# Edits to a nanobody designed against a DUF7668 domain-containing protein

Target, a DUF7668 domain-containing protein from Sphingomonadales: MAEKDDAEHPIPLEWRPLLTNVAAAFVEGDFGLERGIEGVAPVDAETQEWIAESIDAYGETLAPLDPTVWERSCYSWDGANNHWRLLVDLTTVAEPVSDLVLHARLSDTDPPMLTIYAVYVP

Starting nanobody, numbered sequentially along the chain: EVQLVESGGGLVQAGGSLRLSCAASGSTGRILDMRWYRQAPGKQRELVASIYTTGKTKYVDSVKGRFTISRDNAENTLYLQMNSLKPEDTAVYYCWDLRVGDDVEKYWGQGTQVTVSS

In silico complex, binder last:
């Protein structure tokens, strides 16, 4: 079970396939996740447009996640909202670990539900 | 609480210049991206320019070479220097920022009107 403390922790192995699938969809240009990914909530039009604009503004082409992204990617507990905050470094063709971060939320439920919140440069 | 306040809009002849400012205030969290958007009558709002905390910028093609976005991180103020203005630049210009604290939140200003007469 993931920790519910004030610290940042590495992304658990069990969550990585879901996040990898999201990144793969973004590589194909599916920022709305319209093809559907089990365990991931739909992405509304405004969020999808914002993600596309953020990646375009960054100026690099996304690539499937390089395994080294997990060395810095992290989660933390958001007790005020009862969810896990996930920050996952994205991979570009030029950069195995880019400055772009996928910000997602994972529900404290069984099964958990992933919600895509934003992509940005911290 | 959170406020983005644009200023510097007005009426200007084609070929003229204007400098827009946006003062960002309120709320906790770190301001990251700042952007200018515009919305012309009958059109959808469009991105004009963006700037990151690092100073990296991006512009829509129609304003490249004429507009310069800049920011003062110490004052949390965003600027848009608009030169060689054209009638098609007529729009309401909106300030936008991205803030990161416990949550990631986007904020909009009320807008400032820019009118370029021929």

All structures and binding effects described here were predicted by computation, and none was measured.

## 1. Mutant L32F, R35N, D103N

Combining L32F and R35N in the nanobody's CDR1 with D103N in CDR3 gave a poorer predicted binder than the starting design, which remained the running best. The edits added an aromatic ring and removed two opposite charges. Neither sequence could be placed reliably on the target, so no contacts explained the difference.

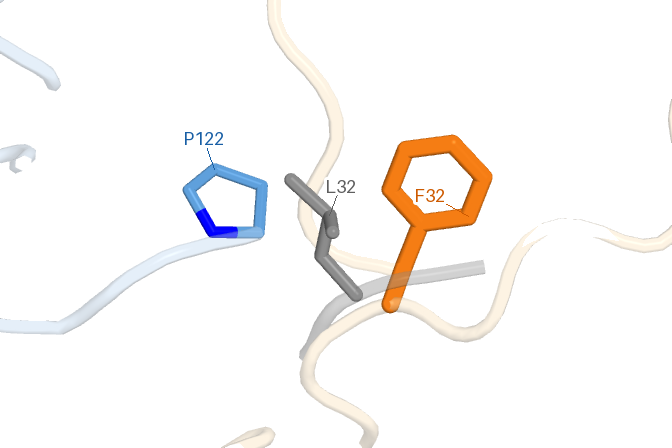
L32F near target P122, with the old binder laid onto the new pose, the old side chain gray, the new one orange and the target blue. Here and below, any dashes link polar atoms that lie close in one sampled model; some don't hold up in repeat predictions, and the text doesn't count them.

## 2. Mutant L32I, V104T, E105Y

With L32I in CDR1 and V104T and E105Y in CDR3, the nanobody was a poorer predicted binder than the start. Threonine added a hydroxyl to a valine-sized side chain, and tyrosine replaced an acid. The binding mode stayed uncertain, and the effects of the edits could not be separated.

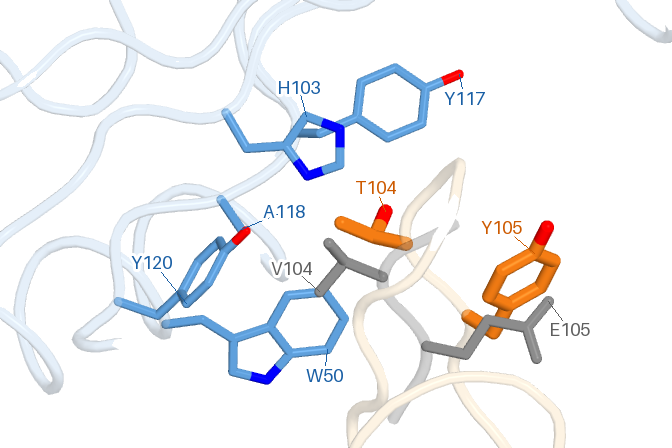
V104T and E105Y with target W50, H103, Y117, A118 and Y120.

## 3. Mutant T28I, V104T, K106E

T28I in CDR1, together with V104T and K106E in CDR3, produced a poorer predicted binder. CDR1 became more hydrophobic, while CDR3 became more polar and more acidic. Without a dependable model of the complex, the decline could not be traced to any contact.

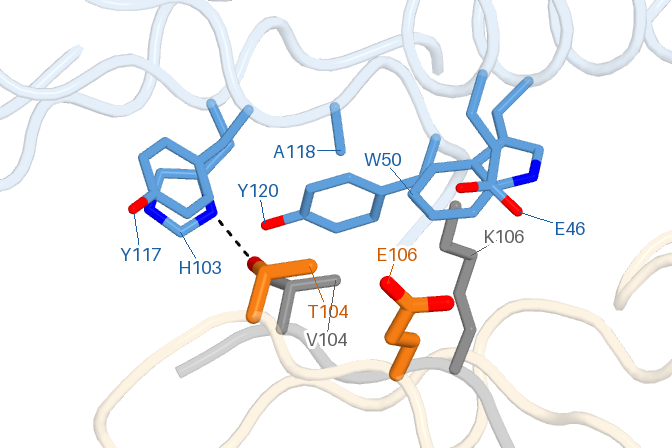
V104T and K106E with target E46, W50, H103 and Y117.

## 4. Mutant Y52W, V104K, K106F

The mutant carrying Y52W in CDR2 and V104K and K106F in CDR3 was a poorer predicted binder than the start. It enlarged an aromatic side chain and, in effect, exchanged a hydrophobic and a basic position within CDR3. Its placement on the target was unresolved.

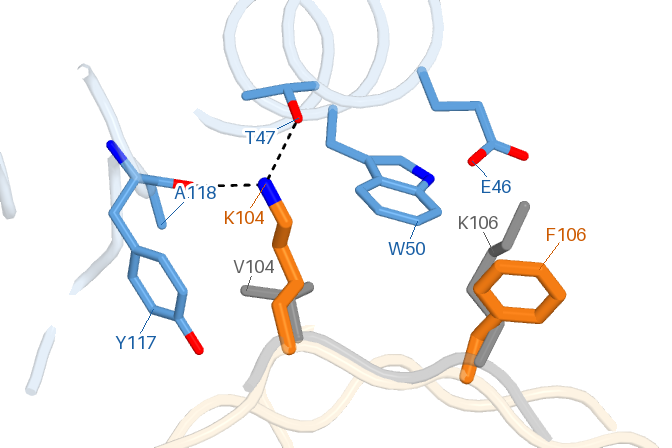
V104K and K106F with target E46, W50 and Y117, the old binder laid onto the new pose.

## 5. Mutant K56F

The single CDR2 edit K56F made a poorer predicted binder. A flexible, positively charged side chain became a rigid, nonpolar ring, but no reliable interface emerged to show why this was unfavorable.

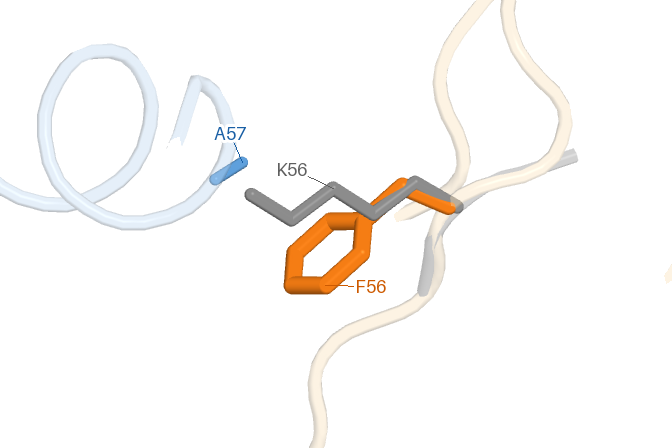
K56F near target A57, with the old binder laid onto the new pose.

## 6. Mutant E105Y, K106E

Pairing E105Y with K106E in CDR3 resulted in a poorer predicted binder. The loop lost a lysine, gained a tyrosine and had its glutamate shifted along by one position. The contacts were again too uncertain to interpret.

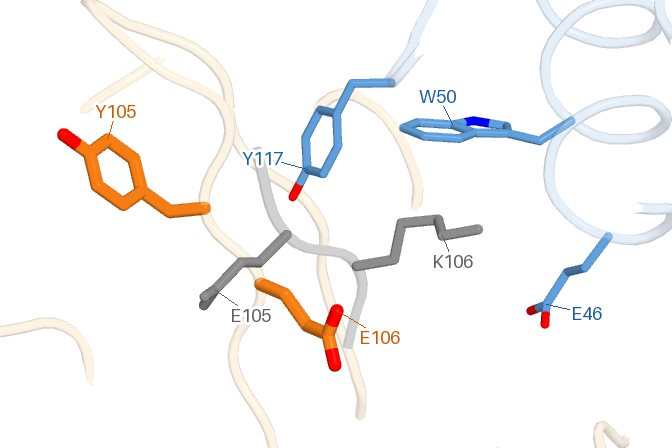
E105Y and K106E with target E46, W50 and Y117.

## 7. Mutant R35Y

R35Y alone, in CDR1, yielded a poorer predicted binder. Tyrosine could still donate a hydrogen bond but lacked the positive charge of arginine. No partner on the target could be assigned to either residue.

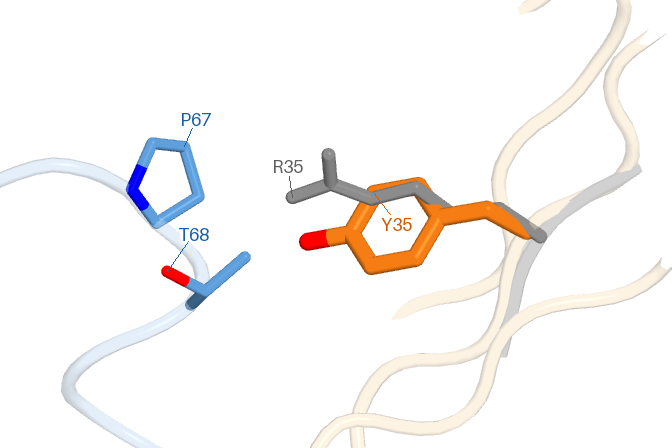
R35Y near target P67 and T68, with the old binder laid onto the new pose.

## 8. Mutant Y52T

After the CDR2 edit Y52T, the nanobody was a poorer predicted binder than the start. Threonine kept a hydroxyl group but gave up the broad aromatic face. With no settled orientation on the target, the structural cause remained unknown.

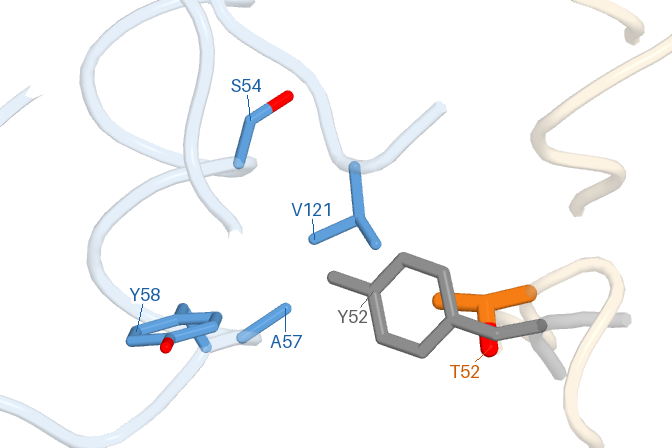
Y52T with target S54, A57, Y58 and V121.

## 9. Mutant L32W

Introducing L32W into CDR1 gave a poorer predicted binder. The much larger hydrophobic side chain did not establish a well-defined complex. The running best was still the unedited starting design.

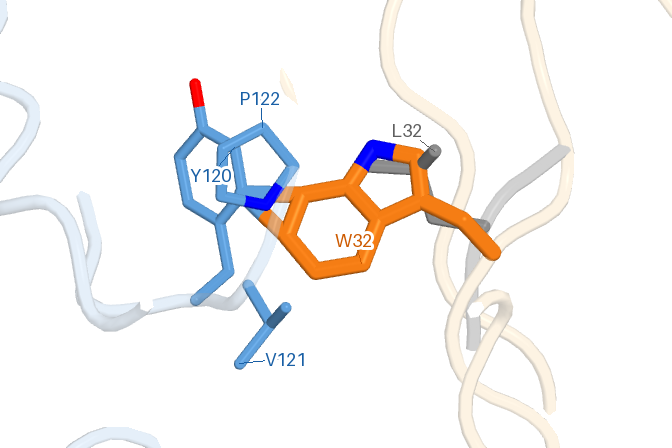
L32W with target Y120, V121 and P122.

## 10. Mutant D33M

The CDR1 edit D33M gave a better predicted binder and was carried forward. Whereas the starting design had no reliable placement, this mutant adopted a defined pose, with its M33 resting against W50 on a target helix.

Methionine's flexible, nonpolar side chain suits the face of an indole ring. Aspartate would have been costly to bury there and might also have been repelled by nearby target E53. Because the edit was made alone, the gain could be assigned to this position.

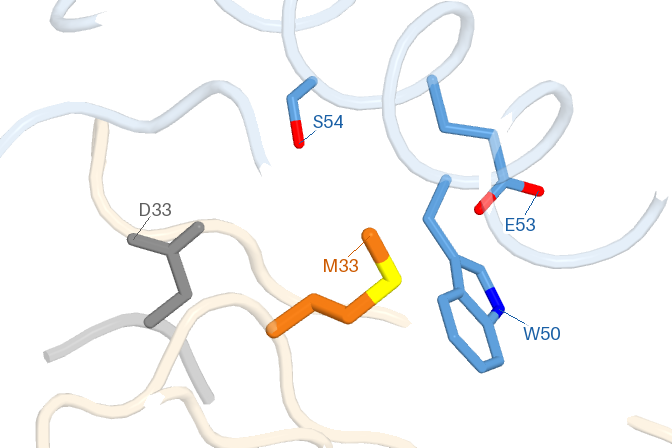
D33M with target W50, E53 and S54.

## 11. Mutant T53S, D103G

Adding T53S in CDR2 and D103G in CDR3 made a better predicted binder, which became the running best. Nanobody S53 kept the hydrogen bond that threonine had made to the backbone of target V121, so the methyl group was unnecessary for that bond. Nanobody D103 had hydrogen-bonded to target Y117, whereas glycine only grazed Y117 and R105 of the target.

The improvement thus came despite a lost hydrogen bond, and the contacts did not explain it. Glycine may have let CDR3 adopt a more comfortable shape, but neither edit was tested alone.

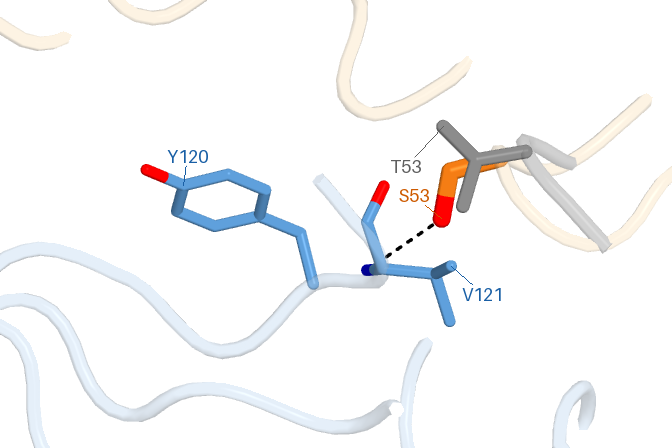
T53S with target Y120 and V121.

## 12. Mutant T54N

With T54N in CDR2, the nanobody was a better predicted binder, and the edit was retained. Threonine had lain against target Y58 and V121. Asparagine gave up the Y58 contact, kept the one with V121 and formed a hydrogen bond to the backbone of target A57.

Its neighbors also gained: nanobody Y52 hydrogen-bonded to target E53, and nanobody S53 packed against target V121. The amide probably reached a backbone group that the shorter threonine could not, helping to seat CDR2 between the target's helix and its C-terminal loop.

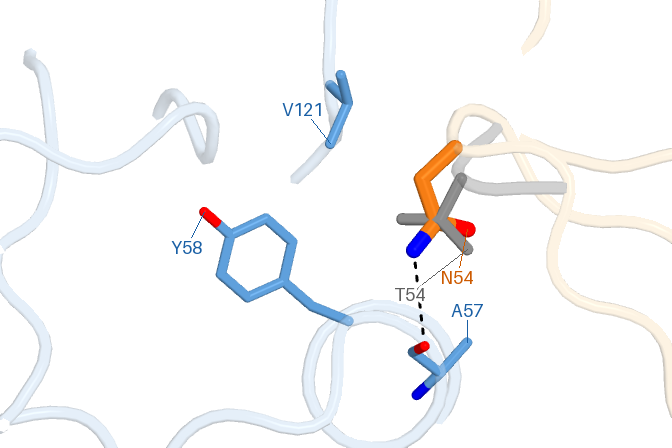
T54N with target A57, Y58 and V121.

## 13. Mutant R35Y, G103Y

R35Y in CDR1 and G103Y in CDR3 together made a much poorer predicted binder, and both were discarded. In the running best, nanobody R35 formed a salt bridge with target E53, and G103 lightly brushed target R105 and Y117. The mutant no longer had a reliable pose.

Tyrosine could not replace the charge pairing, and a ring in place of glycine may have crowded CDR3. R35Y had also been unfavorable alone in mutant 7, although that was before any interface was defined.

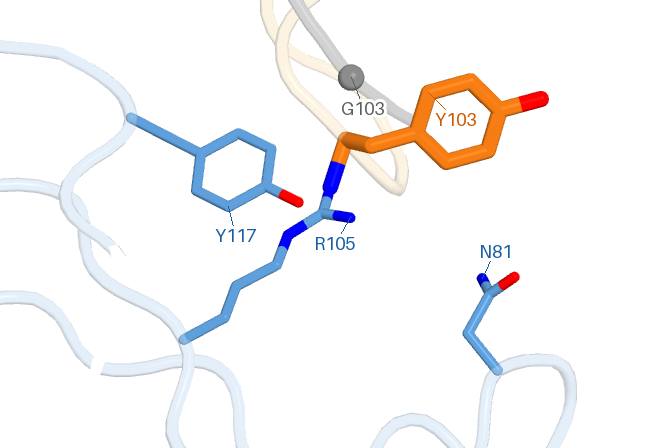
G103Y with target N81, R105 and Y117.

## 14. Mutant R35N, N54V, V104F

The combination of R35N, N54V and V104F, one in each CDR, was a much poorer predicted binder than the running best. The defined pose disappeared. It had included the salt bridge from nanobody R35 to target E53, the hydrogen bond from nanobody N54 to the target A57 backbone, and the packing of nanobody V104 against target W50 and Y117.

Asparagine lacked the charge for the first, valine had no side-chain donor for the second, and phenylalanine may have been too large for the third. Any of these could have contributed.

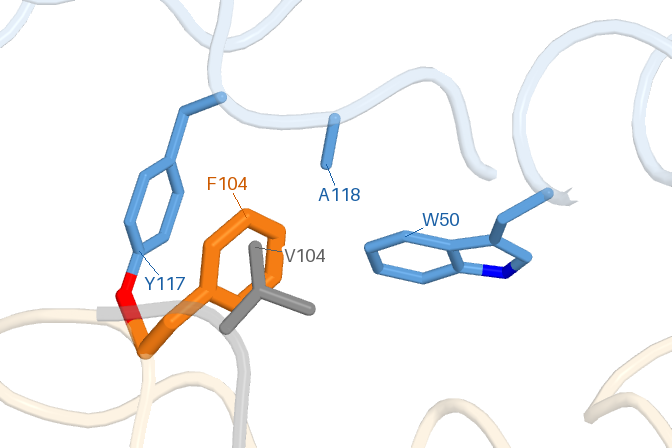
V104F with target W50, Y117 and A118.

## 15. Mutant L32I, G101S, E105Y

L32I in CDR1, with G101S and E105Y in CDR3, produced a better predicted binder, and all three were carried forward. Nanobody I32 kept leucine's contact with target A118 but not that with Y120. Nanobody S101 preserved glycine's main-chain hydrogen bond to target R105, and neither glutamate nor tyrosine at nanobody position 105 touched the target consistently.

The gains appeared elsewhere in CDR3. Nanobody V100 packed against target Y117, and the backbone of nanobody D102 switched its hydrogen bond from target R105 to Y117. This suggested a small resettling of the loop against the target's strands, though no single edit could be credited. L32I and E105Y had both been part of unfavorable mutant 2, so their value may have depended on the surrounding sequence.

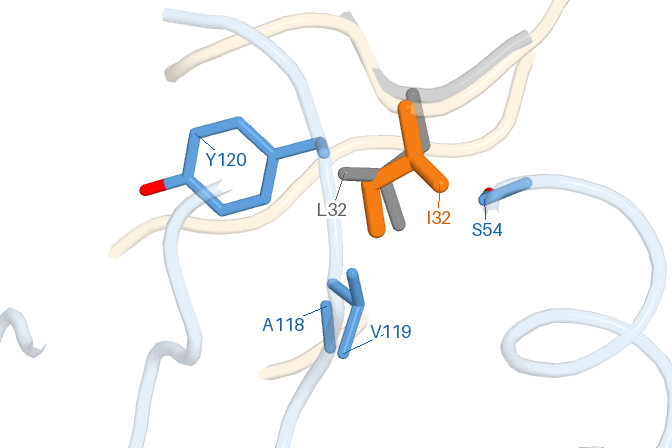
L32I with target S54, A118, V119 and Y120.

## 16. Mutant I32L, G103L

Reverting CDR1 with I32L while adding G103L to CDR3 gave a much poorer predicted binder, and neither edit was kept. Nanobody L32 touched target Y120 again as well as A118. Nanobody L103, like glycine, made only marginal contact with target Y117.

These contacts did not account for the large decline. Leucine at position 32 had been present in earlier running bests, so a cost to loop shape from replacing glycine was plausible, though unproven.

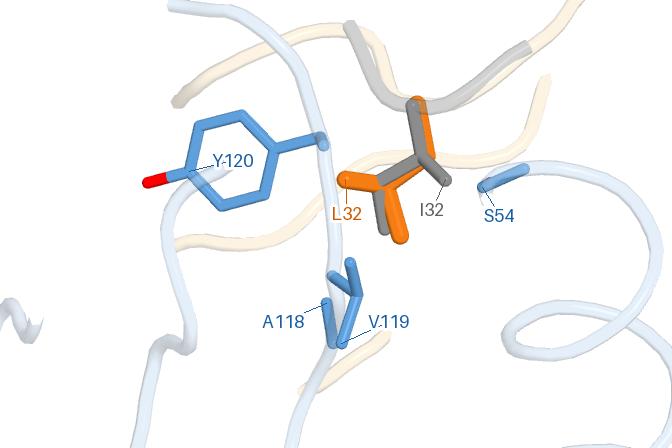
I32L with target S54, A118, V119 and Y120.

## 17. Mutant R30E, S53R, G103D

With R30E in CDR1, S53R in CDR2 and G103D in CDR3, the nanobody was a much poorer predicted binder. Nanobody E30 kept arginine's contact with target Y120 but lost P122. Nanobody R53 lay against target V121 and P122, without serine's contact with Y120 or its hydrogen bond to the V121 backbone.

Nanobody D103 did not recover its earlier hydrogen bond to target Y117, and the backbone bond from nanobody D102 to that tyrosine was also lost. The decline probably reflected several of these losses, and the running best was unchanged.

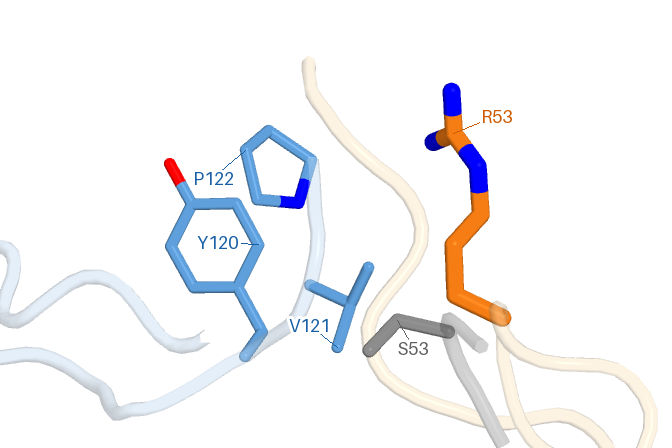
S53R with target Y120, V121 and P122.

## 18. Mutant K58T

The CDR2 edit K58T left the nanobody an essentially equivalent predicted binder, and it was not adopted. Lysine had formed a salt bridge with target D56, whereas threonine made no lasting contact with the target. The bridge evidently contributed little, perhaps because water competed effectively for both charges.

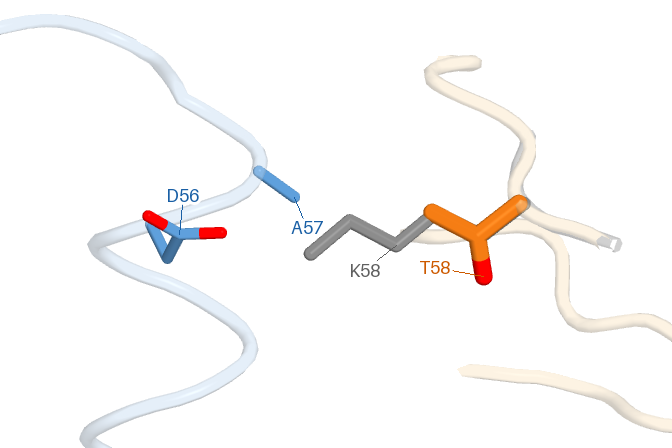
K58T with target D56 and A57.

## 19. Mutant Y52R, S101G

Y52R in CDR2 combined with S101G in CDR3 made a much poorer predicted binder, and both were rejected. In the running best, nanobody Y52 lay against target E53 and A57, and the S101 backbone bonded to target R105. The mutant could not be positioned reliably.

Glycine at position 101 had previously supported the same bond, making loss of the tyrosine the likelier cause, although the edits were not separated. Arginine offered a charge for the acidic helix but may have packed less well than the ring.

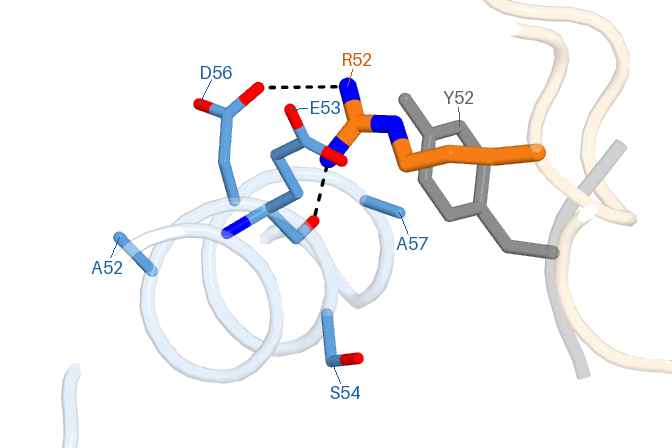
Y52R with target A52, E53, S54, D56 and A57.

## What the predictions favored against this target

The best design overall was mutant 15, which carried L32I, D33M, T53S, T54N, G101S, D103G and E105Y. It was a far better predicted binder than the start and had a confidently modelled interface.

Final sequence: EVQLVESGGGLVQAGGSLRLSCAASGSTGRIIMMRWYRQAPGKQRELVASIYSNGKTKYVDSVKGRFTISRDNAENTLYLQMNSLKPEDTAVYYCWDLRVSDGVYKYWGQGTQVTVSS

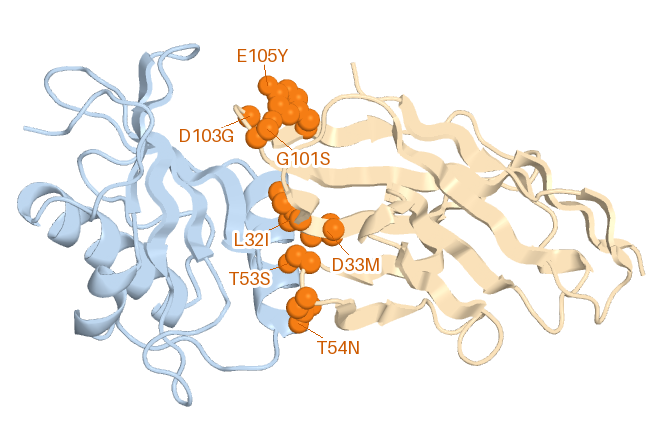
The whole final complex, with the target pale blue, the nanobody pale orange and side chains differing from the start as orange spheres.

The predictions favored nonpolar cover for target W50, supplied by nanobody M33, W96, L98 and V104, with methionine preferred over aspartate at position 33. Beside this patch, basic nanobody residues met the helix's acids: R35 paired with target E53, and K106 with target E46. The bridge from nanobody K58 to target D56 appeared dispensable.

In CDR2, the favored pattern was tyrosine at position 52 against the helix, followed by small polar residues, S53 and N54, bonding to the backbone of target V121 and A57, respectively. Along the target's strands, nanobody I32 and V100 provided compact hydrophobic packing, and the CDR3 backbone bonded to target R105 and Y117. Nanobody R30 covered target Y120 and P122.

The predictions argued against replacing nanobody R35, Y52 or K106, placing large side chains at positions 53 or 104, or abandoning glycine at 103. Most of these cautions came from combined edits and were less certain than the isolated predicted gains from D33M and T54N.